# Mutating a nanobody against a DUF5615 family PIN-like protein

The target was a DUF5615 family PIN-like protein from Gammaproteobacteria, or possibly one domain of it: MTGLRLLADENIAAPLVHVLRRANIDVIYVAEIASGITDDEVLEKARREGRLLLTEDKDFGELVFRMKRDLPGVIMLRLPIAPVEIYRSYVLSVLERYADKFSGCYTVIEQKRVRFRPLPTAGNGEL

The binder started as this nanobody (VHH): QVQLQESGGGLVQPGGSLRLSCAASGSISDIIFMGWYRQPPGKQREWVATIFINGITVYADSVKGRFAISRDNAKNTVYLQMNDLKPEDTAVYYCNAWKDGKESWGQGTQVTVSS

In silico complex, binder last:
Amino acid sequence: MTGLRLLADENIAAPLVHVLRRANIDVIYVAEIASGITDDEVLEKARREGRLLLTEDKDFGELVFRMKRDLPGVIMLRLPIAPVEIYRSYVLSVLERYADKFSGCYTVIEQKRVRFRPLPTAGNGEL
Amino acid sequence: QVQLQESGGGLVQPGGSLRLSCAASGSISDIIFMGWYRQPPGKQREWVATIFINGITVYADSVKGRFAISRDNAKNTVYLQMNDLKPEDTAVYYCNAWKDGKESWGQGTQVTVSS
């Protein structure tokens, strides 16, 4: 059983979130959050609870990385079009296989490889 | 297009094992993923297992823990090891490959699990 705790942004398809939850991965899904909750409140919850950001949005993922927010890590999905049930099973398998490697990283999941890039520490480059 | 030929099907008792083979007409080393589907009697074709070019394997819930997919690039062949077979596993099994955004299918091999 993985100890992964994720925050999925609203660009992640709901069926993927359902597959991950059925596999007992703790996922908060932004599309399910009640109206009136700001992006800052969502990110603060991820930070406070130690949740990895799961996203398909290159610009959002890179913005979070570039701003050096105090997040545990980012998982970016860069997968070409494939049958949806195979796609979802592949994502789940990668998350389970590498569960202990995502923390502290900006990770890109591709069909040919998984790339891990260490995030800079919050105190290293700010001042 | 890749031509695919399945073999290894047959009649087996519940709890038994079979190994299916899928031979490709050419190199499989650049094929992003290959896998197996099955069509039970009177039902729609359903996904069984897939192996990706990076070696990751994925399985349908109904076969996870009992089936194992593997590939041998030197022989241009993908295998499905089926263990602890149940009557529910009775189906025609089809090999599938995705290359350059296009699917290729074999003709199928029959697996029958019956006492």

The site centered on a target helix carrying E85, I86, S89 and Y90, flanked by the loop residues P83, Q111 and K112. Much of it suited nonpolar partners: an isoleucine, a proline ring and the flat face of a tyrosine. The nanobody covered it mainly with CDR2, its second binding loop, helped by I32 and F33 in CDR1 and W47 in the framework. Residues are numbered sequentially along each chain, with no antibody numbering scheme.

All the structures and binding effects described here were computed, and none was measured. Each variant was built on the best design so far, the baseline, and compared with it.

## I53L

Predicted affinity decreased sharply with I53L in CDR2. The isoleucine had rested against the target's K112, whereas the leucine variant could not be placed reliably on the target. The two side chains are equal in size but branch at different carbons, so shape may have mattered, although no contact explained such a large drop.

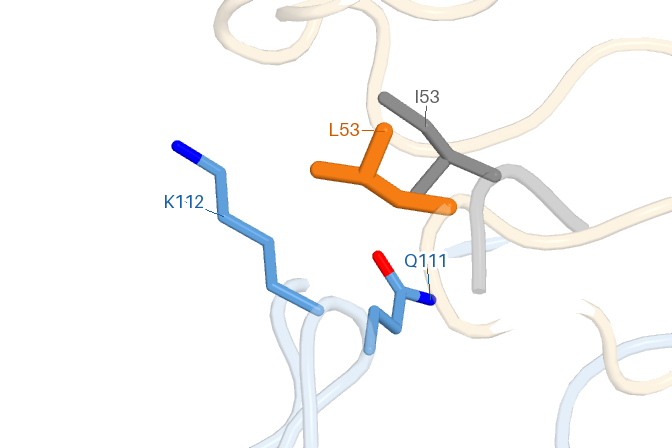
I53L beside the target's Q111 and K112, with the old side chain in gray, the new one in orange and target residues in blue. Throughout, dashed lines are the polar contacts of just the one model drawn; the text follows the consensus of the predictions, so the two can differ.

## I32W, I53V and E103M

Together, I32W, I53V and E103M came out ahead in the prediction and formed the new baseline. In CDR1, I32 had touched the target's Q111 and K112, while the broad tryptophan ring reached L79, P80, A82, Y90 and Q111. V53 kept the contact with K112. In CDR3, E103 had lacked a steady partner, and methionine just grazed the target's P83.

Elsewhere, the binder's D30 gained a salt bridge to K112 and its W98 met A82, while W47 left S89. Wider nonpolar coverage may have helped, but no single mutation could be credited.

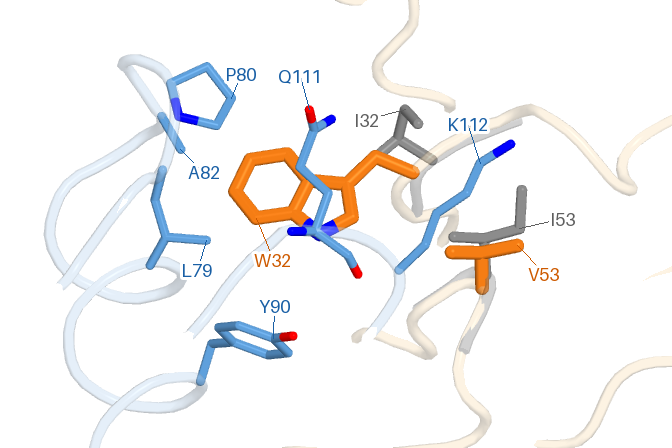
I32W and I53V with the target's L79, P80, A82, Y90, Q111 and K112.

## F33L and V53S

The modelled interface deteriorated with F33L and V53S. Leucine still touched the target's I86, as F33 had. Serine only brushed Q111 and K112, where valine had sat against K112, and the binder's D30 lost its salt bridge. Both new side chains offered less nonpolar surface, but their effects could not be separated here.

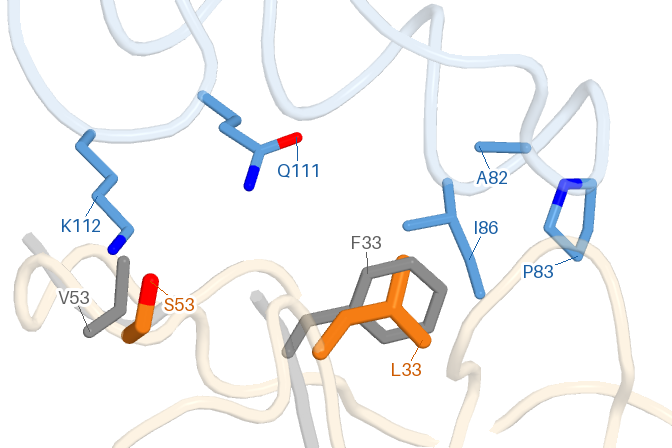
F33L and V53S near the target's A82, P83, I86, Q111 and K112.

## W32N, F52W and I56Q

The combination of W32N, F52W and I56Q was computed to be strongly unfavorable. In the baseline, all three positions touched the target's Y90, with F52 also on I86 and I56 on V94. The variant bound in a different orientation: N32 met the target's I81, Q56 met P83, and W52 only skimmed A13, A82 and Y87. Making two hydrophobic residues polar while enlarging the third probably dismantled the cluster around Y90.

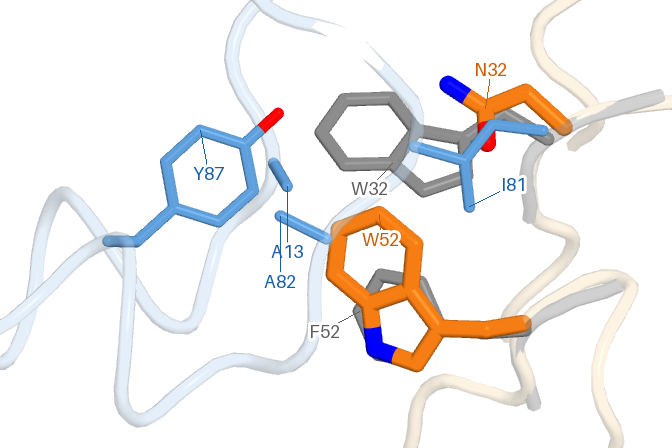
W32N and F52W with the target's A13, I81, A82 and Y87, the old binder laid onto the new pose.

## F33Y and F52G

Pairing F33Y with F52G put the variant far behind in the prediction. Both phenylalanines had leaned on the target's I86, and without them no dependable binding arrangement emerged. Glycine removed a whole side chain and tyrosine added a hydroxyl near a greasy surface, either of which could have spoiled the fit.

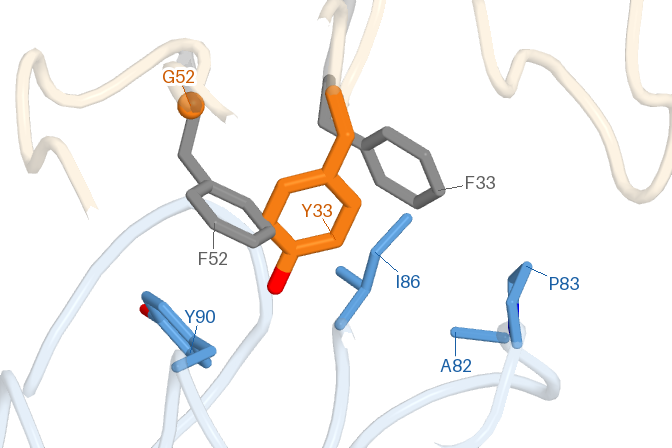
F33Y and F52G beside the target's A82, P83, I86 and Y90.

## F52Y, I56P and V58A

Three CDR2 mutations, F52Y, I56P and V58A, greatly decreased predicted affinity. The original residues had covered I86, S89, Y90 and V94 along the target helix, but the variant's placement was uncertain. Possible causes included tyrosine's added polarity, proline's constraint on the backbone and alanine's shorter reach.

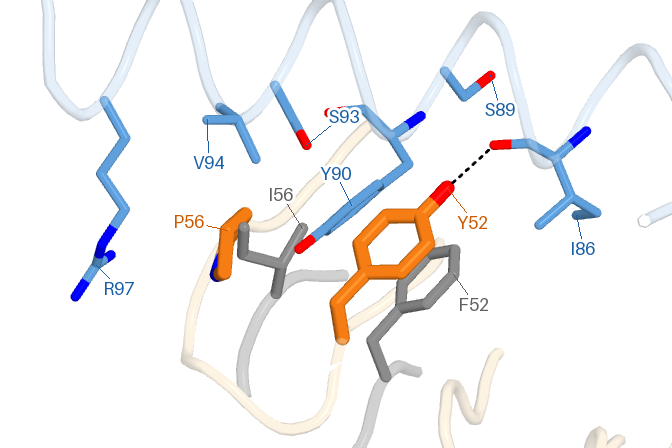
I56P and F52Y along the target's I86, S89, Y90, S93, V94 and R97.

## I28T

On its own, I28T in CDR1 was computed to be favorable, and it joined the baseline. Neither isoleucine nor threonine made a steady contact with the target, so the contacts did not explain the gain. An indirect effect on the loop's shape was one possibility.

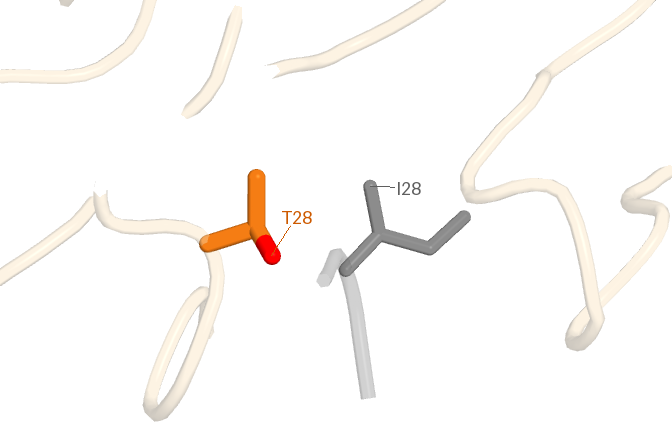
I28T, with the old binder laid onto the new pose and no target residue close enough to draw.

## F52L and G55R

Predicted affinity decreased with F52L and G55R in CDR2. F52 had spanned the target's I86 and Y90, whereas leucine reached only Y90. G55 had lightly touched the target's R97, and arginine found no steady partner. The binder's F33 and W47 picked up P83 and S89, respectively, but D30 lost its salt bridge. Thinner coverage of I86 may have hurt, as may a new positive charge near R97.

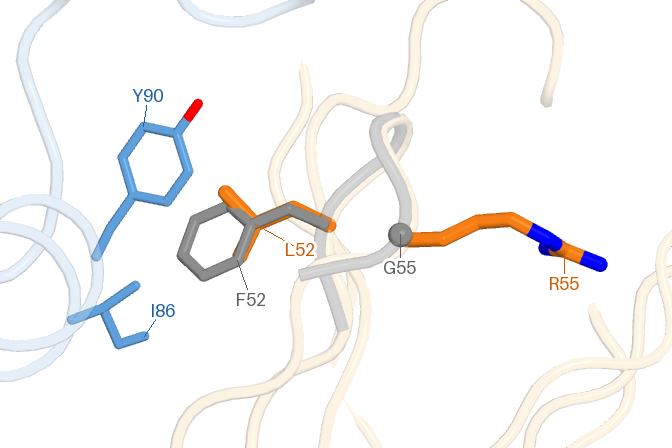
F52L and G55R with the target's I86 and Y90.

## D30N and G55Q

D30N and G55Q left predicted affinity essentially unchanged, and the baseline stayed as it was. Neutral asparagine gave up the salt bridge to the target's K112, and glutamine lost glycine's faint contact with R97. This suggested that the bridge contributed little, as is common for exposed charge pairs that compete with water.

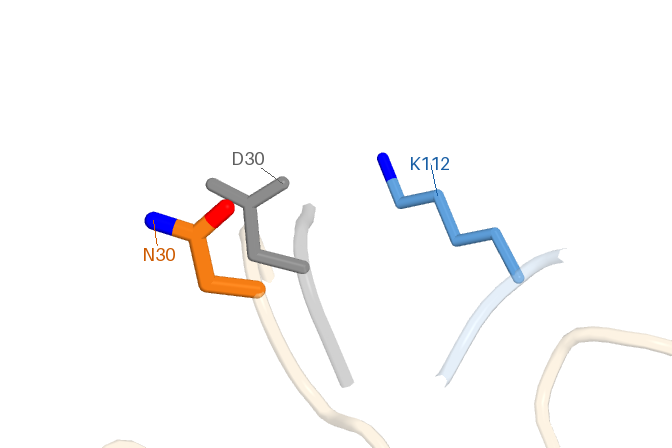
D30N beside the target's K112.

## W32I and I56P

With W32I and I56P, the design came out behind in the prediction. W32 had touched the target's L79, P80, A82, Y90 and Q111 and hydrogen-bonded to the Q111 backbone, while isoleucine reached only Q111 and K112. I56 had lain across Y90, V94 and R97, of which proline kept just Y90.

The binder's W98 also lost a hydrogen bond to the target's I81 backbone, although W47 and N54 gained contacts. Both mutated positions lost coverage, so this variant alone could not show which mattered.

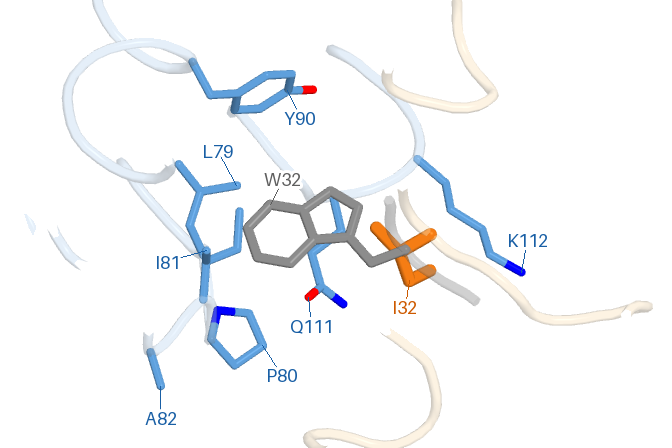
W32I with the target's L79 to A82, Y90, Q111 and K112.

## F52W, T57E and V58P

The modelled interface deteriorated badly with F52W, T57E and V58P. W52 retained the target's I86 and Y90 and added Q111, P58 stayed on S89, and E57 lost threonine's light touch on S93. New contacts also appeared, including a salt bridge from the binder's D61 to the target's R22.

However, the binder's W32 came away from L79 and Y90, and W98 lost its hydrogen bond to I81. The larger ring may have crowded W32, or proline may have strained CDR2.

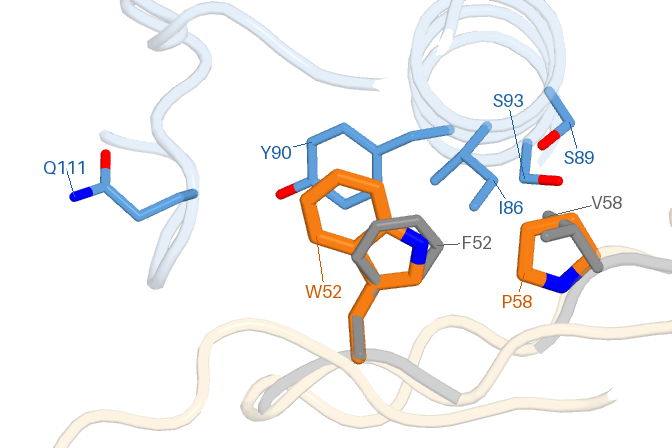
F52W and V58P near the target's I86, S89, Y90, S93 and Q111.

## W32I and W98Y

Predicted affinity increased when W32I was combined with W98Y, and both entered the baseline. Position 32 again withdrew to the target's Q111 and K112. In CDR3, W98 had covered I81, A82 and P83 and hydrogen-bonded to the I81 backbone. The smaller tyrosine bonded to the A82 backbone instead and stayed against P83.

Meanwhile, the binder's F33 gained P83 and Y87, and W47 regained S89. Removing two bulky rings may have let these neighbors settle closer. Since W32I had also appeared in a variant that fell behind, its accompanying mutation seemed to matter.

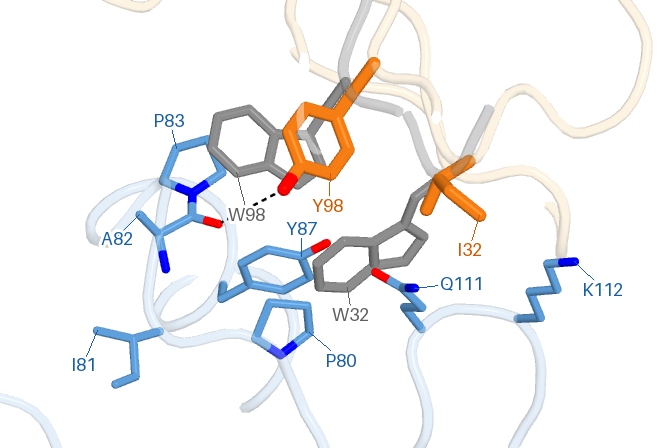
W32I and W98Y with the target's P80 to P83, Y87, Q111 and K112.

## V53S and T57P

V53S with T57P came out about level in the prediction, and neither was kept. Serine made only a glancing contact with the target's K112, and the binder's I56 lost V94. Proline preserved the hydrogen bond from position 57 to the target's S93, plausibly because it used the binder's backbone and did not need threonine's side chain.

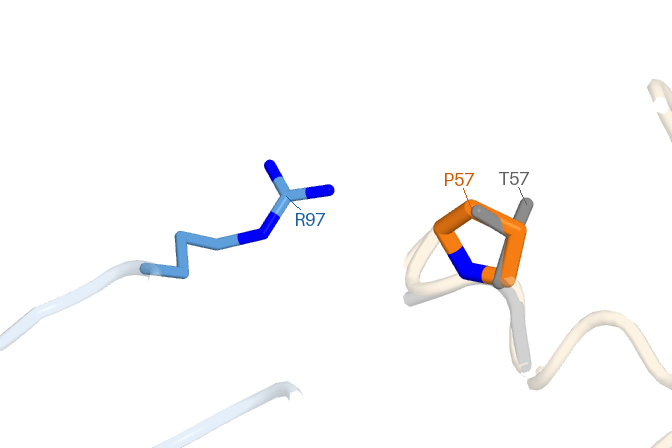
T57P with the target's R97.

## F52Y and N54W

F52Y and N54W were computed to be highly unfavorable. W54 kept asparagine's hydrogen bond to the target's Y90 and its contact with K112. It also lay against the target's Y90, Y98, R113 and V114 and bonded to the Q111 backbone, while the binder's own Y98 gained a bond to the I81 backbone.

Against that, Y52 held I86 and Y90 but lost Y87, the binder's F33 lost P83 and Y87, and V53 left K112. The added contacts at the edge may have come at the expense of the central fit.

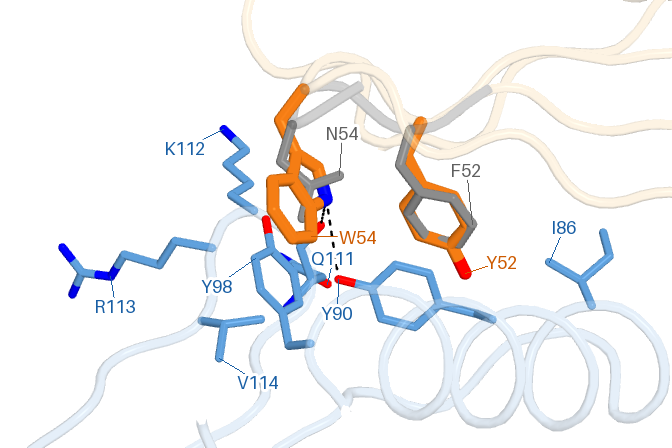
N54W and F52Y among the target's I86, Y90, Y98 and Q111 to V114.

## V58R

The single mutation V58R caused a steep decrease in predicted affinity. Valine had nestled against the target's S89 and Y90, and the arginine variant yielded no trustworthy complex. A long, charged side chain probably could not be accommodated so close to the helix.

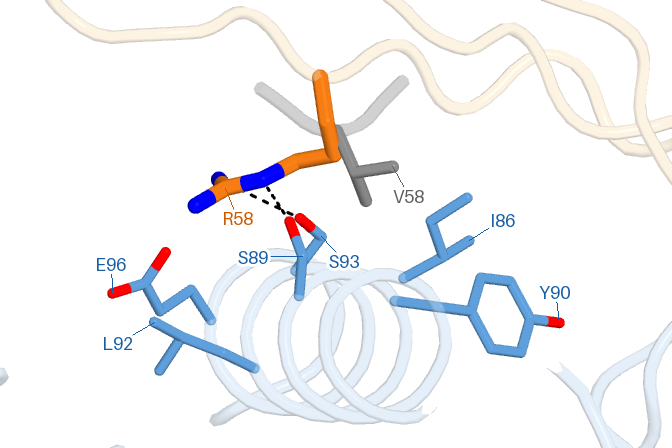
V58R beside the target's I86, S89, Y90, L92, S93 and E96.

## F52N, I56D and M103Y

The variant carrying F52N, I56D and M103Y came out far behind in the prediction. F52 had covered the target's I86, Y87 and Y90, I56 had covered Y90, V94 and R97, and M103 had rested on P83. No convincing binding mode remained. Polar groups facing the helix's hydrophobic surface were a likely cause, though M103Y could also have contributed.

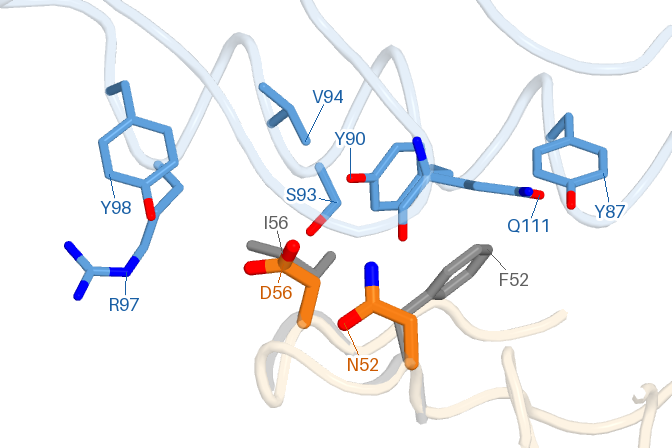
I56D and F52N with the target's Y87, Y90, S93, V94, R97, Y98 and Q111, the variant laid onto the earlier design's pose.

## The final design

The best design carried I28T, I53V, W98Y and E103M, with position 32 back at isoleucine: QVQLQESGGGLVQPGGSLRLSCAASGSTSDIIFMGWYRQPPGKQREWVATIFVNGITVYADSVKGRFAISRDNAKNTVYLQMNDLKPEDTAVYYCNAYKDGKMSWGQGTQVTVSS

It came out far ahead of the starting nanobody in the prediction, and its interface was modelled with confidence.

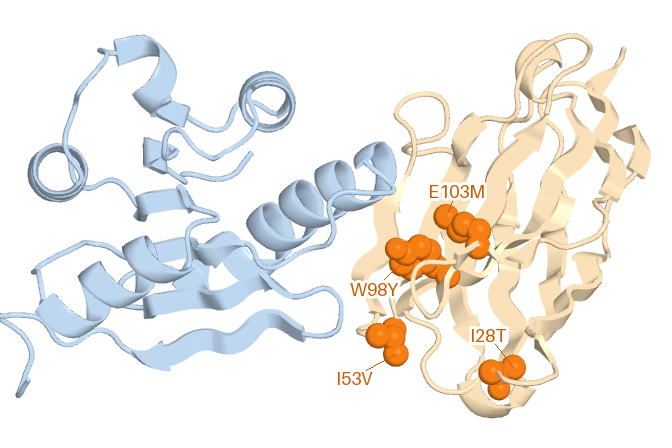
The final complex, with the target in pale blue, the binder in pale orange and side chains that differ from the start as orange spheres.

## What this target wants from a binder

The predictions favored a close-fitting hydrophobic surface over the target's I86, Y87 and Y90. The binder's F33 and F52 formed its center, supported by Y37, W47 and T50, with I56 and V58 continuing along the helix. Every variant that replaced F33, F52 or I56 fell behind, although each carried other mutations too.

Around that center, the favored binder had I32 and V53 against the target's K112, and Y98 and M103 against P83. Its hydrogen bonds ran from N54 to the target's Y90, from the backbone of T57 to S93, and from Y98 to the A82 backbone, while D61 paired with R22. Threonine was preferred to isoleucine at binder position 28, away from the interface, and the D30 salt bridge appeared dispensable.

The clearest things to avoid were leucine at binder position 53 and arginine at 58, each strongly unfavorable in the prediction on its own. Combinations that put polar residues at 52 or 56, proline at 56, or tryptophan at 52 or 54 also fared poorly, even when they added contacts.